Q: The target is the bacterial UPF0250 protein SCD_n00105.

Target sequence: MEERTTLLEFPCDFPIKIMGEAREGFADAMLELVLRHAPDFVAASTEMKASSSGKYVSLTCTITAVSQAQLDDLYREISSHPMVSMAL

Starting binder sequence: SEEERRRLAEKAREQLIKAAERYNFEIVSDIEVEVYEPLGKAVATARVKDLNDGGKPLRVDLLLDAMMGTLTLLIFEGDDEPDAILILPVAEQ

The two are predicted to dock like this:
């Protein structure tokens, strides 16, 4: 199934998946980052999963994205964070 | 743009093939690519056999991030979250 990624209409609900090693402070750091870029984000709505080994954790943070610039800034900060292994 | 989508998809496919060779994984499925053009990302996915471990079946995703200039290999033993995440060397081109 091909993903529709050619054009976004803003505002839109945008799920952001962030993965990193399961360690103290990972989730808090990511939620803080997301809140700085999307202050209306509801942190309690974050979906958290762990890999079967427990080595990795994924967070899915759904924001109301209001612009491409907002998404670019947010993804750049997430992707450059030392605790982050990948973001989608 | 359609041209950028095609370029990202082709590069992600190419890099998945290179990663499979590097880690001695035998690709046993078609390579499917999903492009996240608003994010400048693409993910190539295939099922492989791990030739280092008796042909153990794995799923691998190659994440190409054009904005950050990175390549990440995700290795799945099951269908849930990855069991390994590896940052790969980036080839010029």
């Amino acid at each position: 199934m091909e993903e529709r990624t050619t054009l976004l209409e803003f505002p839109c609900d945008f799920p952001i998946k962030i993965m990193g090693e399961a360690r103290e402070g990972f989730a808090d750091a990511m939620l803080e980052l997301v809140l700085r870029h999307a202050p209306d984000f509801v942190a309690a709505s974050t979906e958290m999963k762990a890999s079967s080994s427990g080595k990795y954790v994924s967070l899915t943070c759904t924001i109301t994205a209001v612009s491409q610039a907002q998404l670019d800034d947010l993804y750049r900060e997430i992707s450059s964070h030392p605790m982050v292994s990948m973001a989608l | 743009s359609e041209e950028e989508r095609r370029r990202l998809a082709e590069k992600a496919r190419e890099q998945l093939i290179k990663a499979a060779e590097r880690y001695n994984f035998e690709i046993v499925s078609d390579i499917e690519v999903e492009v996240y053009e608003p994010l400048g990302k693409a993910v190539a996915t295939a099922r492989v056999k791990d030739l280092n471990d008796g042909g153990k079946p794995l799923r691998v995703d190659l994440l190409l991030d054009a904005m950050m200039g990175t390549l990440t290999l995700l290795i799945f033993e099951g269908d849930d979250e990855p069991d390994a995440i590896l940052i790969l060397p980036v080839a010029e081109q």

A: The structures and changes in binding described here are all computed predictions, not measurements.

Q: What does the binder replacement L74G do?

A: It is predicted to weaken binding greatly. Leucine on the binder's fifth strand rests against target M86, which glycine hardly reaches. Binder T72 and I85 pick up contact with M86 but apparently cannot compensate.

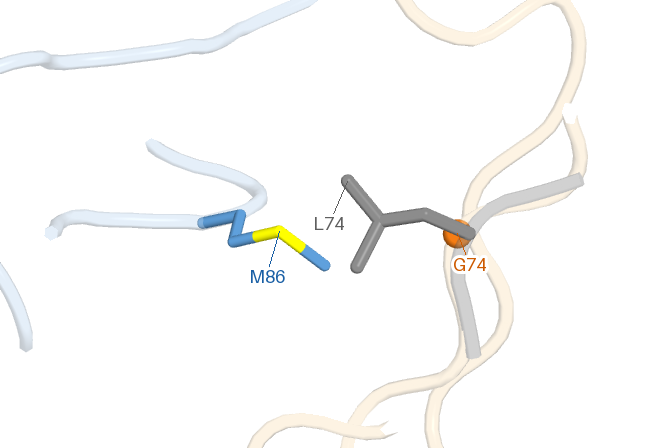
L74G beside target M86, with the old side chain gray, the new one orange and target residues blue. Each close-up shows one of several predicted models, with close polar atoms joined by dashes; the text goes by what most predictions agree on, which may be fewer bonds.

Q: What about P38L with D83Q?

A: The mutant ranks far worse. In the reference, still the starting design, these loop residues contact target L8 and Q68, and S52, respectively. The mutant cannot be placed reliably, so contacts cannot say which replacement is responsible.

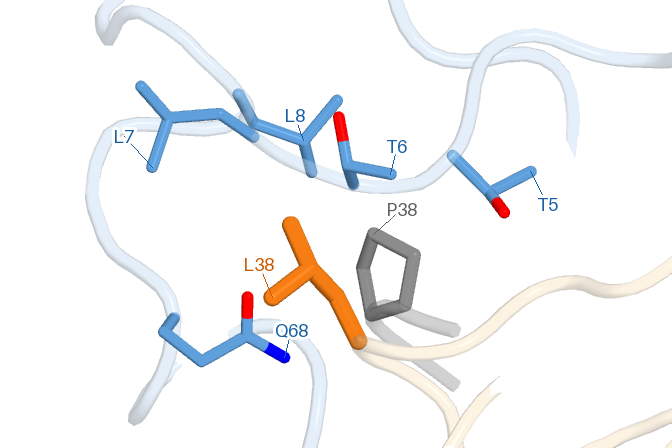
P38L, laid onto the earlier pose, near target L7, L8 and Q68.

Q: And D83E alone?

A: Predicted affinity is about unchanged. The longer acid keeps hydrogen bonding to target S52 and also reaches S53, with no evident benefit. The reference keeps D83.

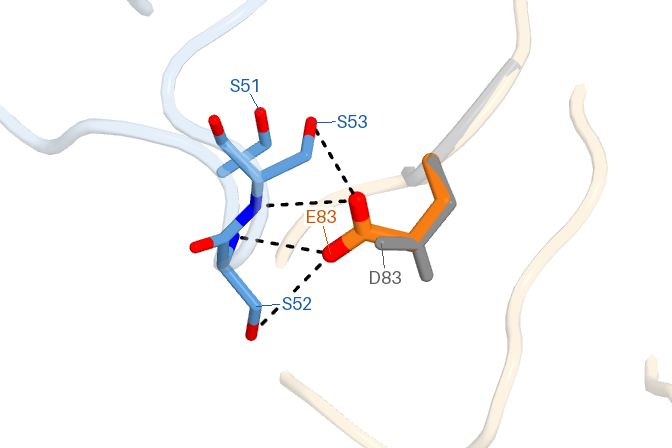
D83E with target S51, S52 and S53.

Q: How do Y36R, K41R and D83A fare together?

A: Predicted affinity falls sharply. On the reference's strands, Y36 meets target L88, while K41 lies against target Y75 and hydrogen bonds to the A87 backbone. Arginines may fit this largely nonpolar patch poorly, and alanine lacks D83's polar group, but the mutant's pose is too uncertain to tell.

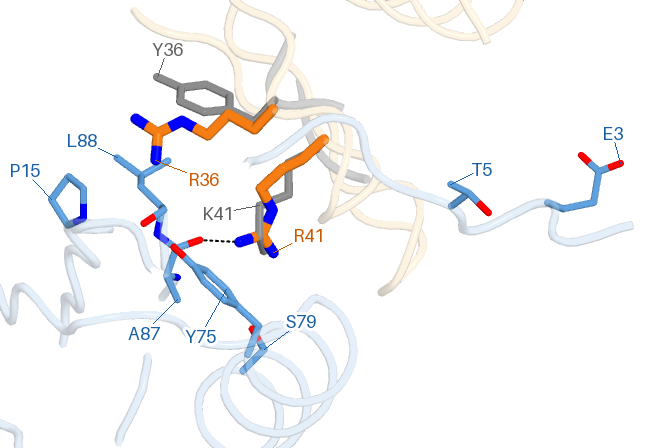
K41R and Y36R near target Y75, A87 and L88.

Q: What happens with T72S and E81K?

A: They rank far worse, with no dependable pose. In the reference, T72 only grazes target S85, whereas loop residue E81 forms a salt bridge with target K17 and lies beside K49. Repulsion from these lysines is plausible, though E81K is not tested alone.

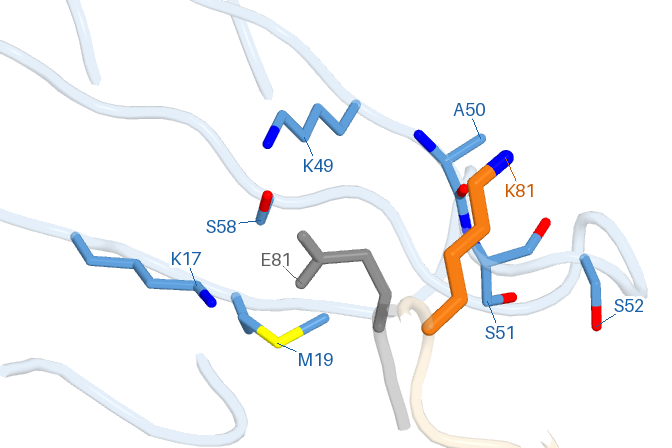
E81K, laid onto the earlier pose, near target K17, K49 and S58.

Q: And P38Y with L86E?

A: This pair is predicted to strengthen binding, and the mutant becomes the reference. Tyrosine keeps the contact with target L8 and the backbone hydrogen bond to Q68, and adds L7 and F14. Its ring probably covers this hydrophobic patch better. Binder position 86, on the sixth strand, has no lasting contact before or after, but a contribution cannot be excluded.

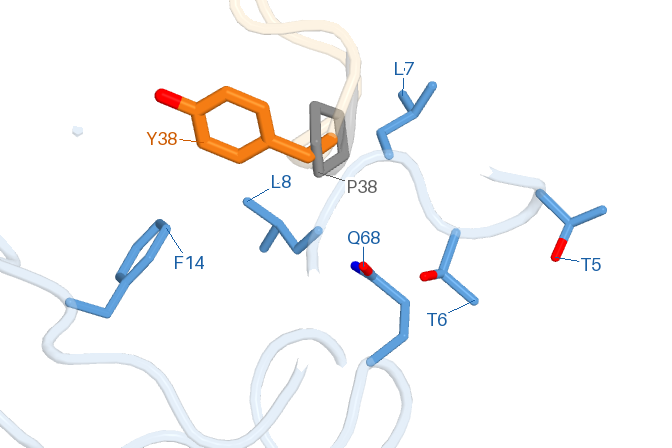
P38Y with target L7, L8, F14 and Q68.

Q: What do Y38W, K41V and I85F do?

A: The mutant ranks worse. The binder shifts, and tryptophan leaves target L7, L8 and Q68 for L71 and Y75, keeping F14. Valine loses lysine's hold on target Y75 and A87. Phenylalanine spreads further over the target, around K49 and S58, but the losses seem to outweigh this.

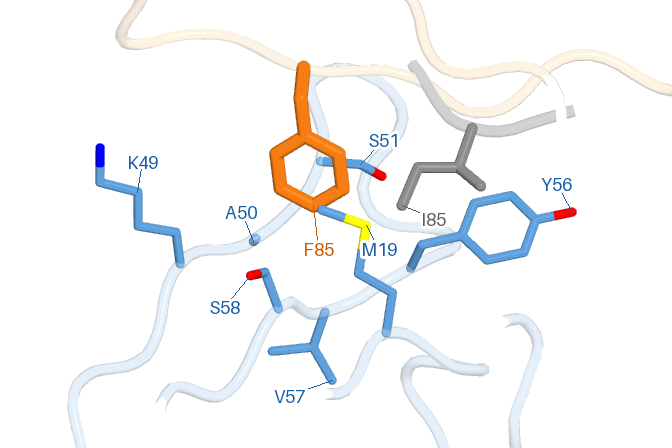
I85F, with the old binder laid onto the new pose, near target M19, K49 and Y56.

Q: What about L39S with L63H?

A: Binding is predicted to weaken greatly. In the reference, loop residue L39 nestles against target F14 and Y75, and strand residue L63 against target M86. More polar side chains probably suit these surfaces poorly, although no trustworthy pose confirms it.

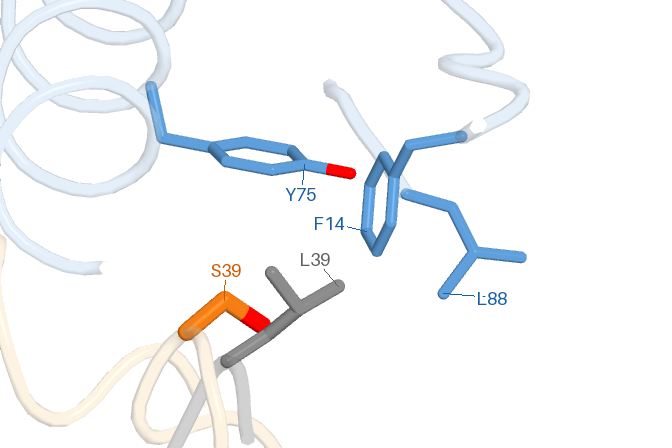
L39S near target F14, Y75 and L88.

Q: And Y36F, E37Q and P82V?

A: Predicted affinity rises, and all three enter the reference. F36 still meets target L88, while Q37 gives up target L7. V82 trades target M19 for K49 and makes a backbone hydrogen bond with S52, perhaps helped by having the amide hydrogen that proline lacks. Binder I87 takes over target M19 and Y56 from I85, and E86 forms a salt bridge with target K55. No single replacement can be credited.

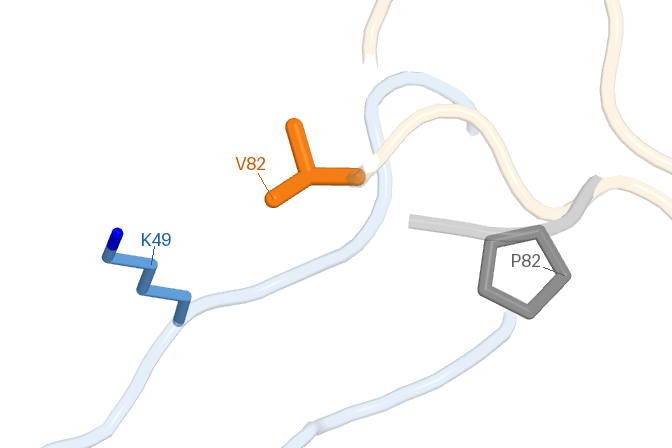
P82V, with the old binder laid onto the new pose, beside target K49.

Q: How does Y38V with E86F compare?

A: It ranks far worse. Valine keeps target L8 and Q68 but loses F14, and phenylalanine cannot pair with the charge of target K55. Binder I87 also leaves target M19. Either replacement could account for the fall.

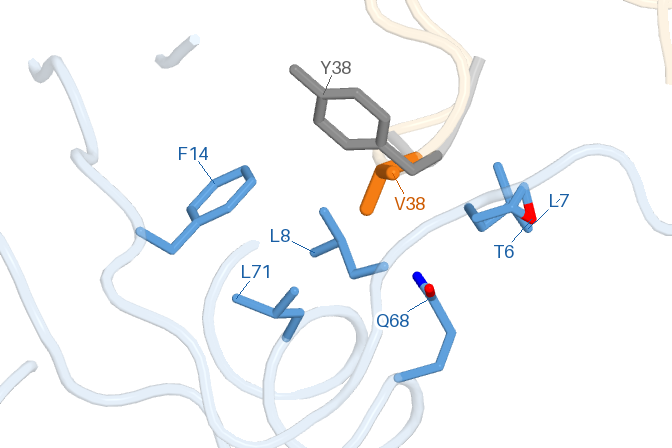
Y38V with target L8, F14 and Q68.

Q: What does M68T do?

A: Predicted affinity falls. The loop methionine lies along target R76 and S79, where threonine, probably too short, makes no lasting contact. Binder K41 also loses target Y75, and binder M67 loses R76.

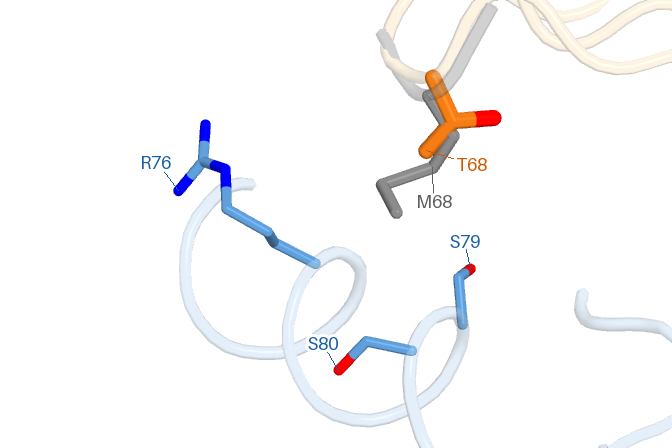
M68T near target R76, S79 and S80.

Q: And Q37E, Y38P and A84V?

A: Together they are predicted to weaken binding greatly. Position 37 remains marginal, proline loses target F14, and V84 gains target Y56. The pose shifts, separating binder E86 from target K55 and binder I87 from target M19 and Y56, which may add to the cost.

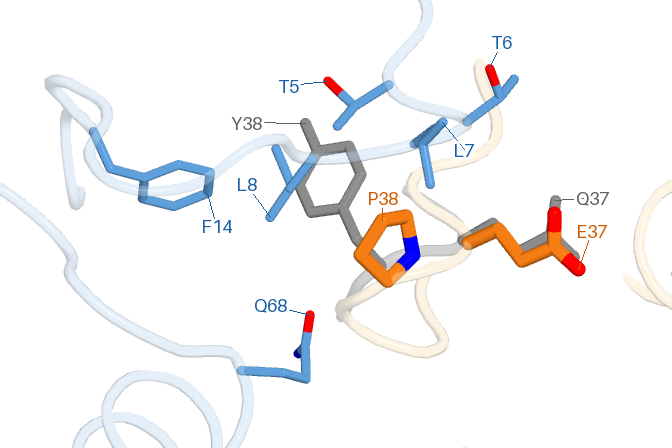
Y38P and Q37E near target T6, L8 and F14.

Q: What about Y38P with V82P?

A: Restoring both prolines ranks far worse. Position 38 again loses target F14, and position 82 loses its bond with target S52. Binder I85 resumes I87's place, and E86 parts from target K55, suggesting that the loop at 82 influences how the following strand sits.

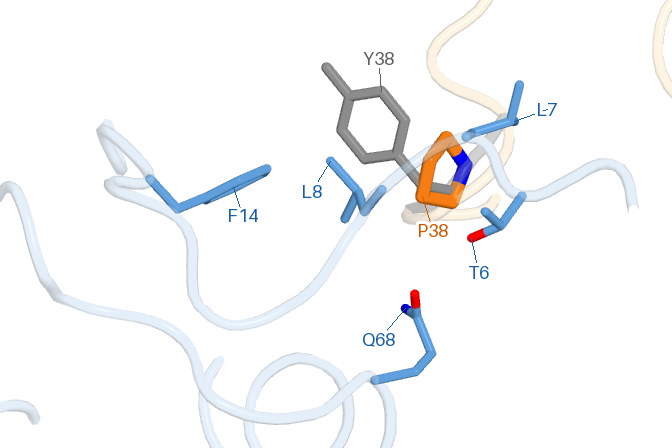
Y38P with target L8, F14 and Q68.

Q: And V82D alone?

A: It is predicted to strengthen binding and joins the reference. Aspartate exchanges the backbone bond with target S52 for salt bridges to K17 and K49 and a hydrogen bond to S58. Binder D80 also pairs with K49, and D83 settles against S52. Negative charge appears to suit this lysine-bearing patch.

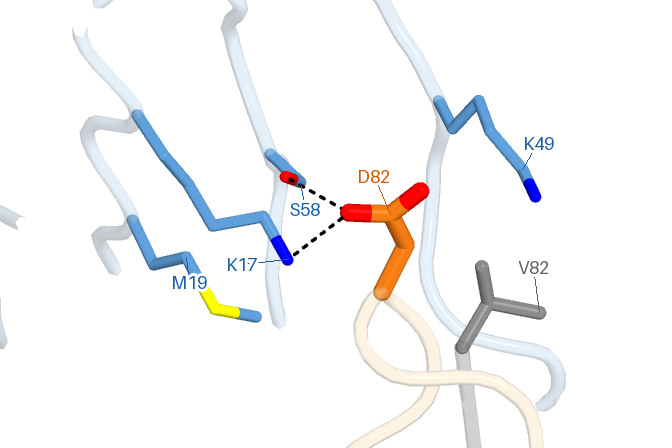
V82D with target K17, K49 and S58.

Q: What happens with Q37M, M68W and D82Y?

A: Predicted affinity drops steeply. In the reference, Q37 has no stable contact and M68 lies along target R76, S79 and S80. Tryptophan may crowd that helix, and tyrosine removes the charge facing target K17 and K49. With no reliable pose, both explanations are tentative.

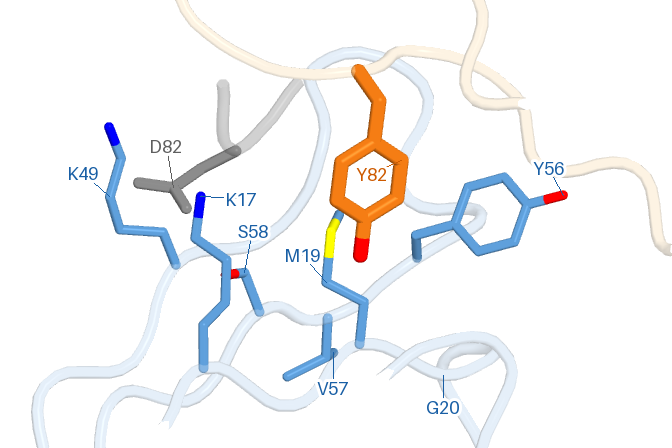
D82Y, laid onto the earlier pose, near target K17, K49 and S58.

Q: How do A84W, I85W and I87V fare?

A: The mutant ranks far worse. W84 occupies the target M19, Y56 and S85 surface that V87 largely vacates, and W85 makes a backbone hydrogen bond to Y56. Binder D80 loses target K49, and D82 loses its bonds to target K17 and S58, so the added bulk may disturb the acidic loop.

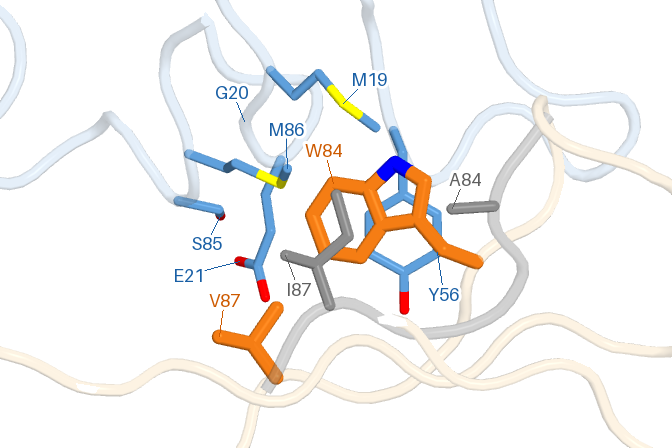
A84W and I87V near target M19, Y56 and S85.

Q: And A84V by itself?

A: It ranks about level, so the reference keeps A84. Valine gains target Y56, binder I87 gains target M86, and D82 makes backbone bonds with target S52. These may offset the lost salt bridges from D80 to target K49 and from D82 to target K17.

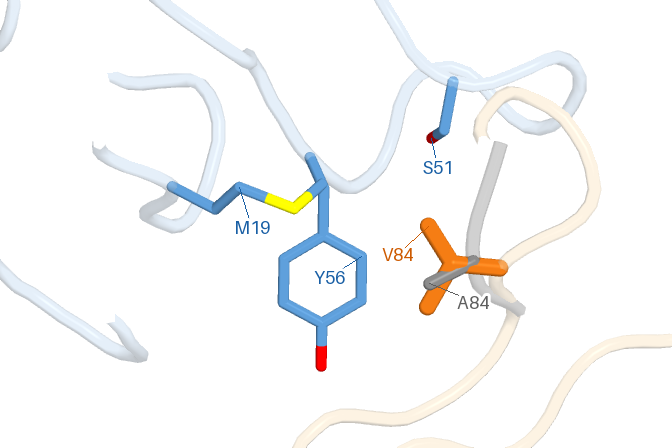
A84V with target M19, S51 and Y56.

Q: What does D83H do?

A: It is predicted to weaken binding. Aspartate hydrogen bonds to the side chain and backbone of target S52, which histidine merely brushes. Binder D80 also loses target K49 and D82 loses target S58, suggesting that D83 helps seat the loop.

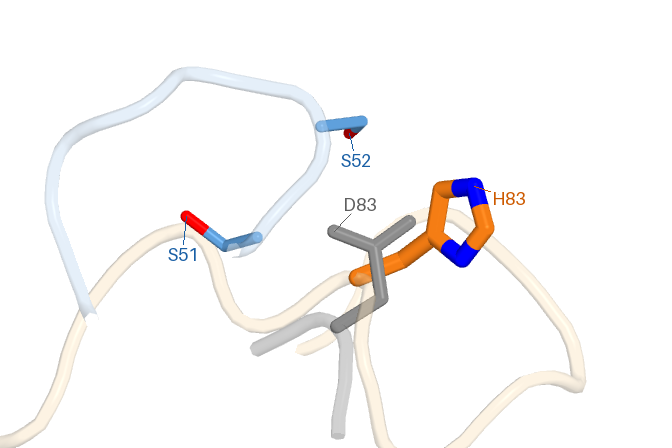
D83H beside target S51 and S52.

Q: And L74F with E81S?

A: The pair ranks worse. Phenylalanine still meets target M86, but binder L63 loses that residue and V43 loses target L88, perhaps because the ring crowds the sheet's surface. Position 81 only skims target K17 and M19 either way, though its lost charge may matter.

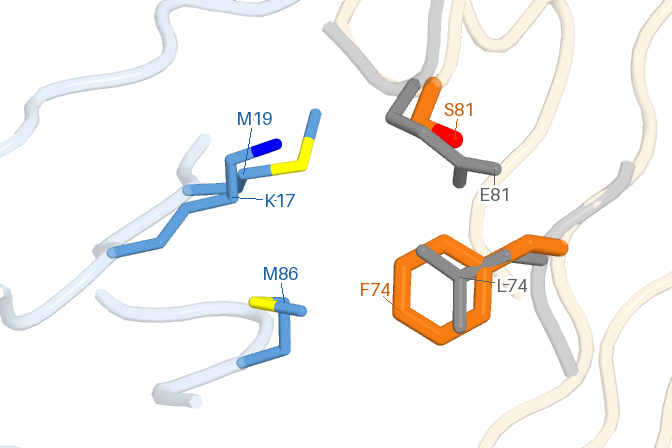
L74F and E81S with target K17, M19 and M86.

Q: Which design ranks best overall?

A: The reference established by V82D, which ranks far better than the start and has a confidently predicted interface. It carries Y36F, E37Q, P38Y, P82D and L86E.

Its sequence is: SEEERRRLAEKAREQLIKAAERYNFEIVSDIEVEVFQYLGKAVATARVKDLNDGGKPLRVDLLLDAMMGTLTLLIFEGDDEDDAIEILPVAEQ

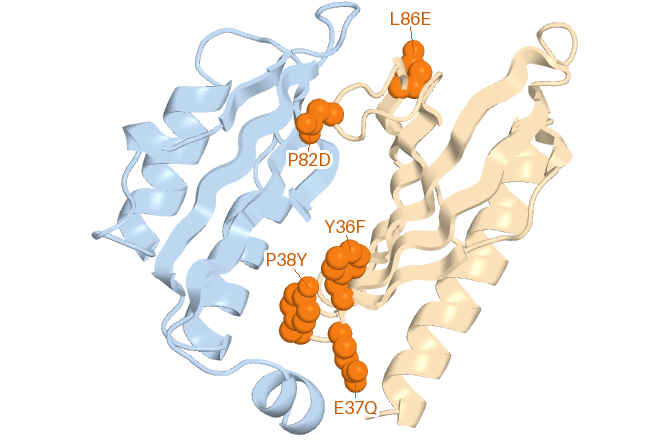
The whole final complex, with the target pale blue, the binder pale orange and side chains that differ from the start as orange spheres.

Q: What does this target want from a binder?

A: The predictions favor hydrophobic coverage combined with an acidic loop. Binder Y38 and L39 cover target L8, F14 and Y75, while F36 and V43 meet target L88, L63 and L74 meet target M86, and I87 meets target M19 and Y56. Long side chains seem useful at binder K41, which reaches the target A87 backbone, and at M67 and M68, along the helix bearing target R76.

On the polar side, they favor aspartate at binder 82, facing target K17, K49 and S58, and either aspartate or glutamate at 83, facing target S52. Binder E86 complements target K55, although its support, like Y38's, comes only from combined replacements.

The clearest things to avoid are glycine at binder 74, threonine at 68 and histidine at 83. Less directly, the predictions disfavor replacing Y38, making 39 and 63 polar, putting positive charge at 81, and filling 84 and 85 with tryptophans. Extra contacts alone do not ensure higher predicted affinity, especially when they displace existing ones.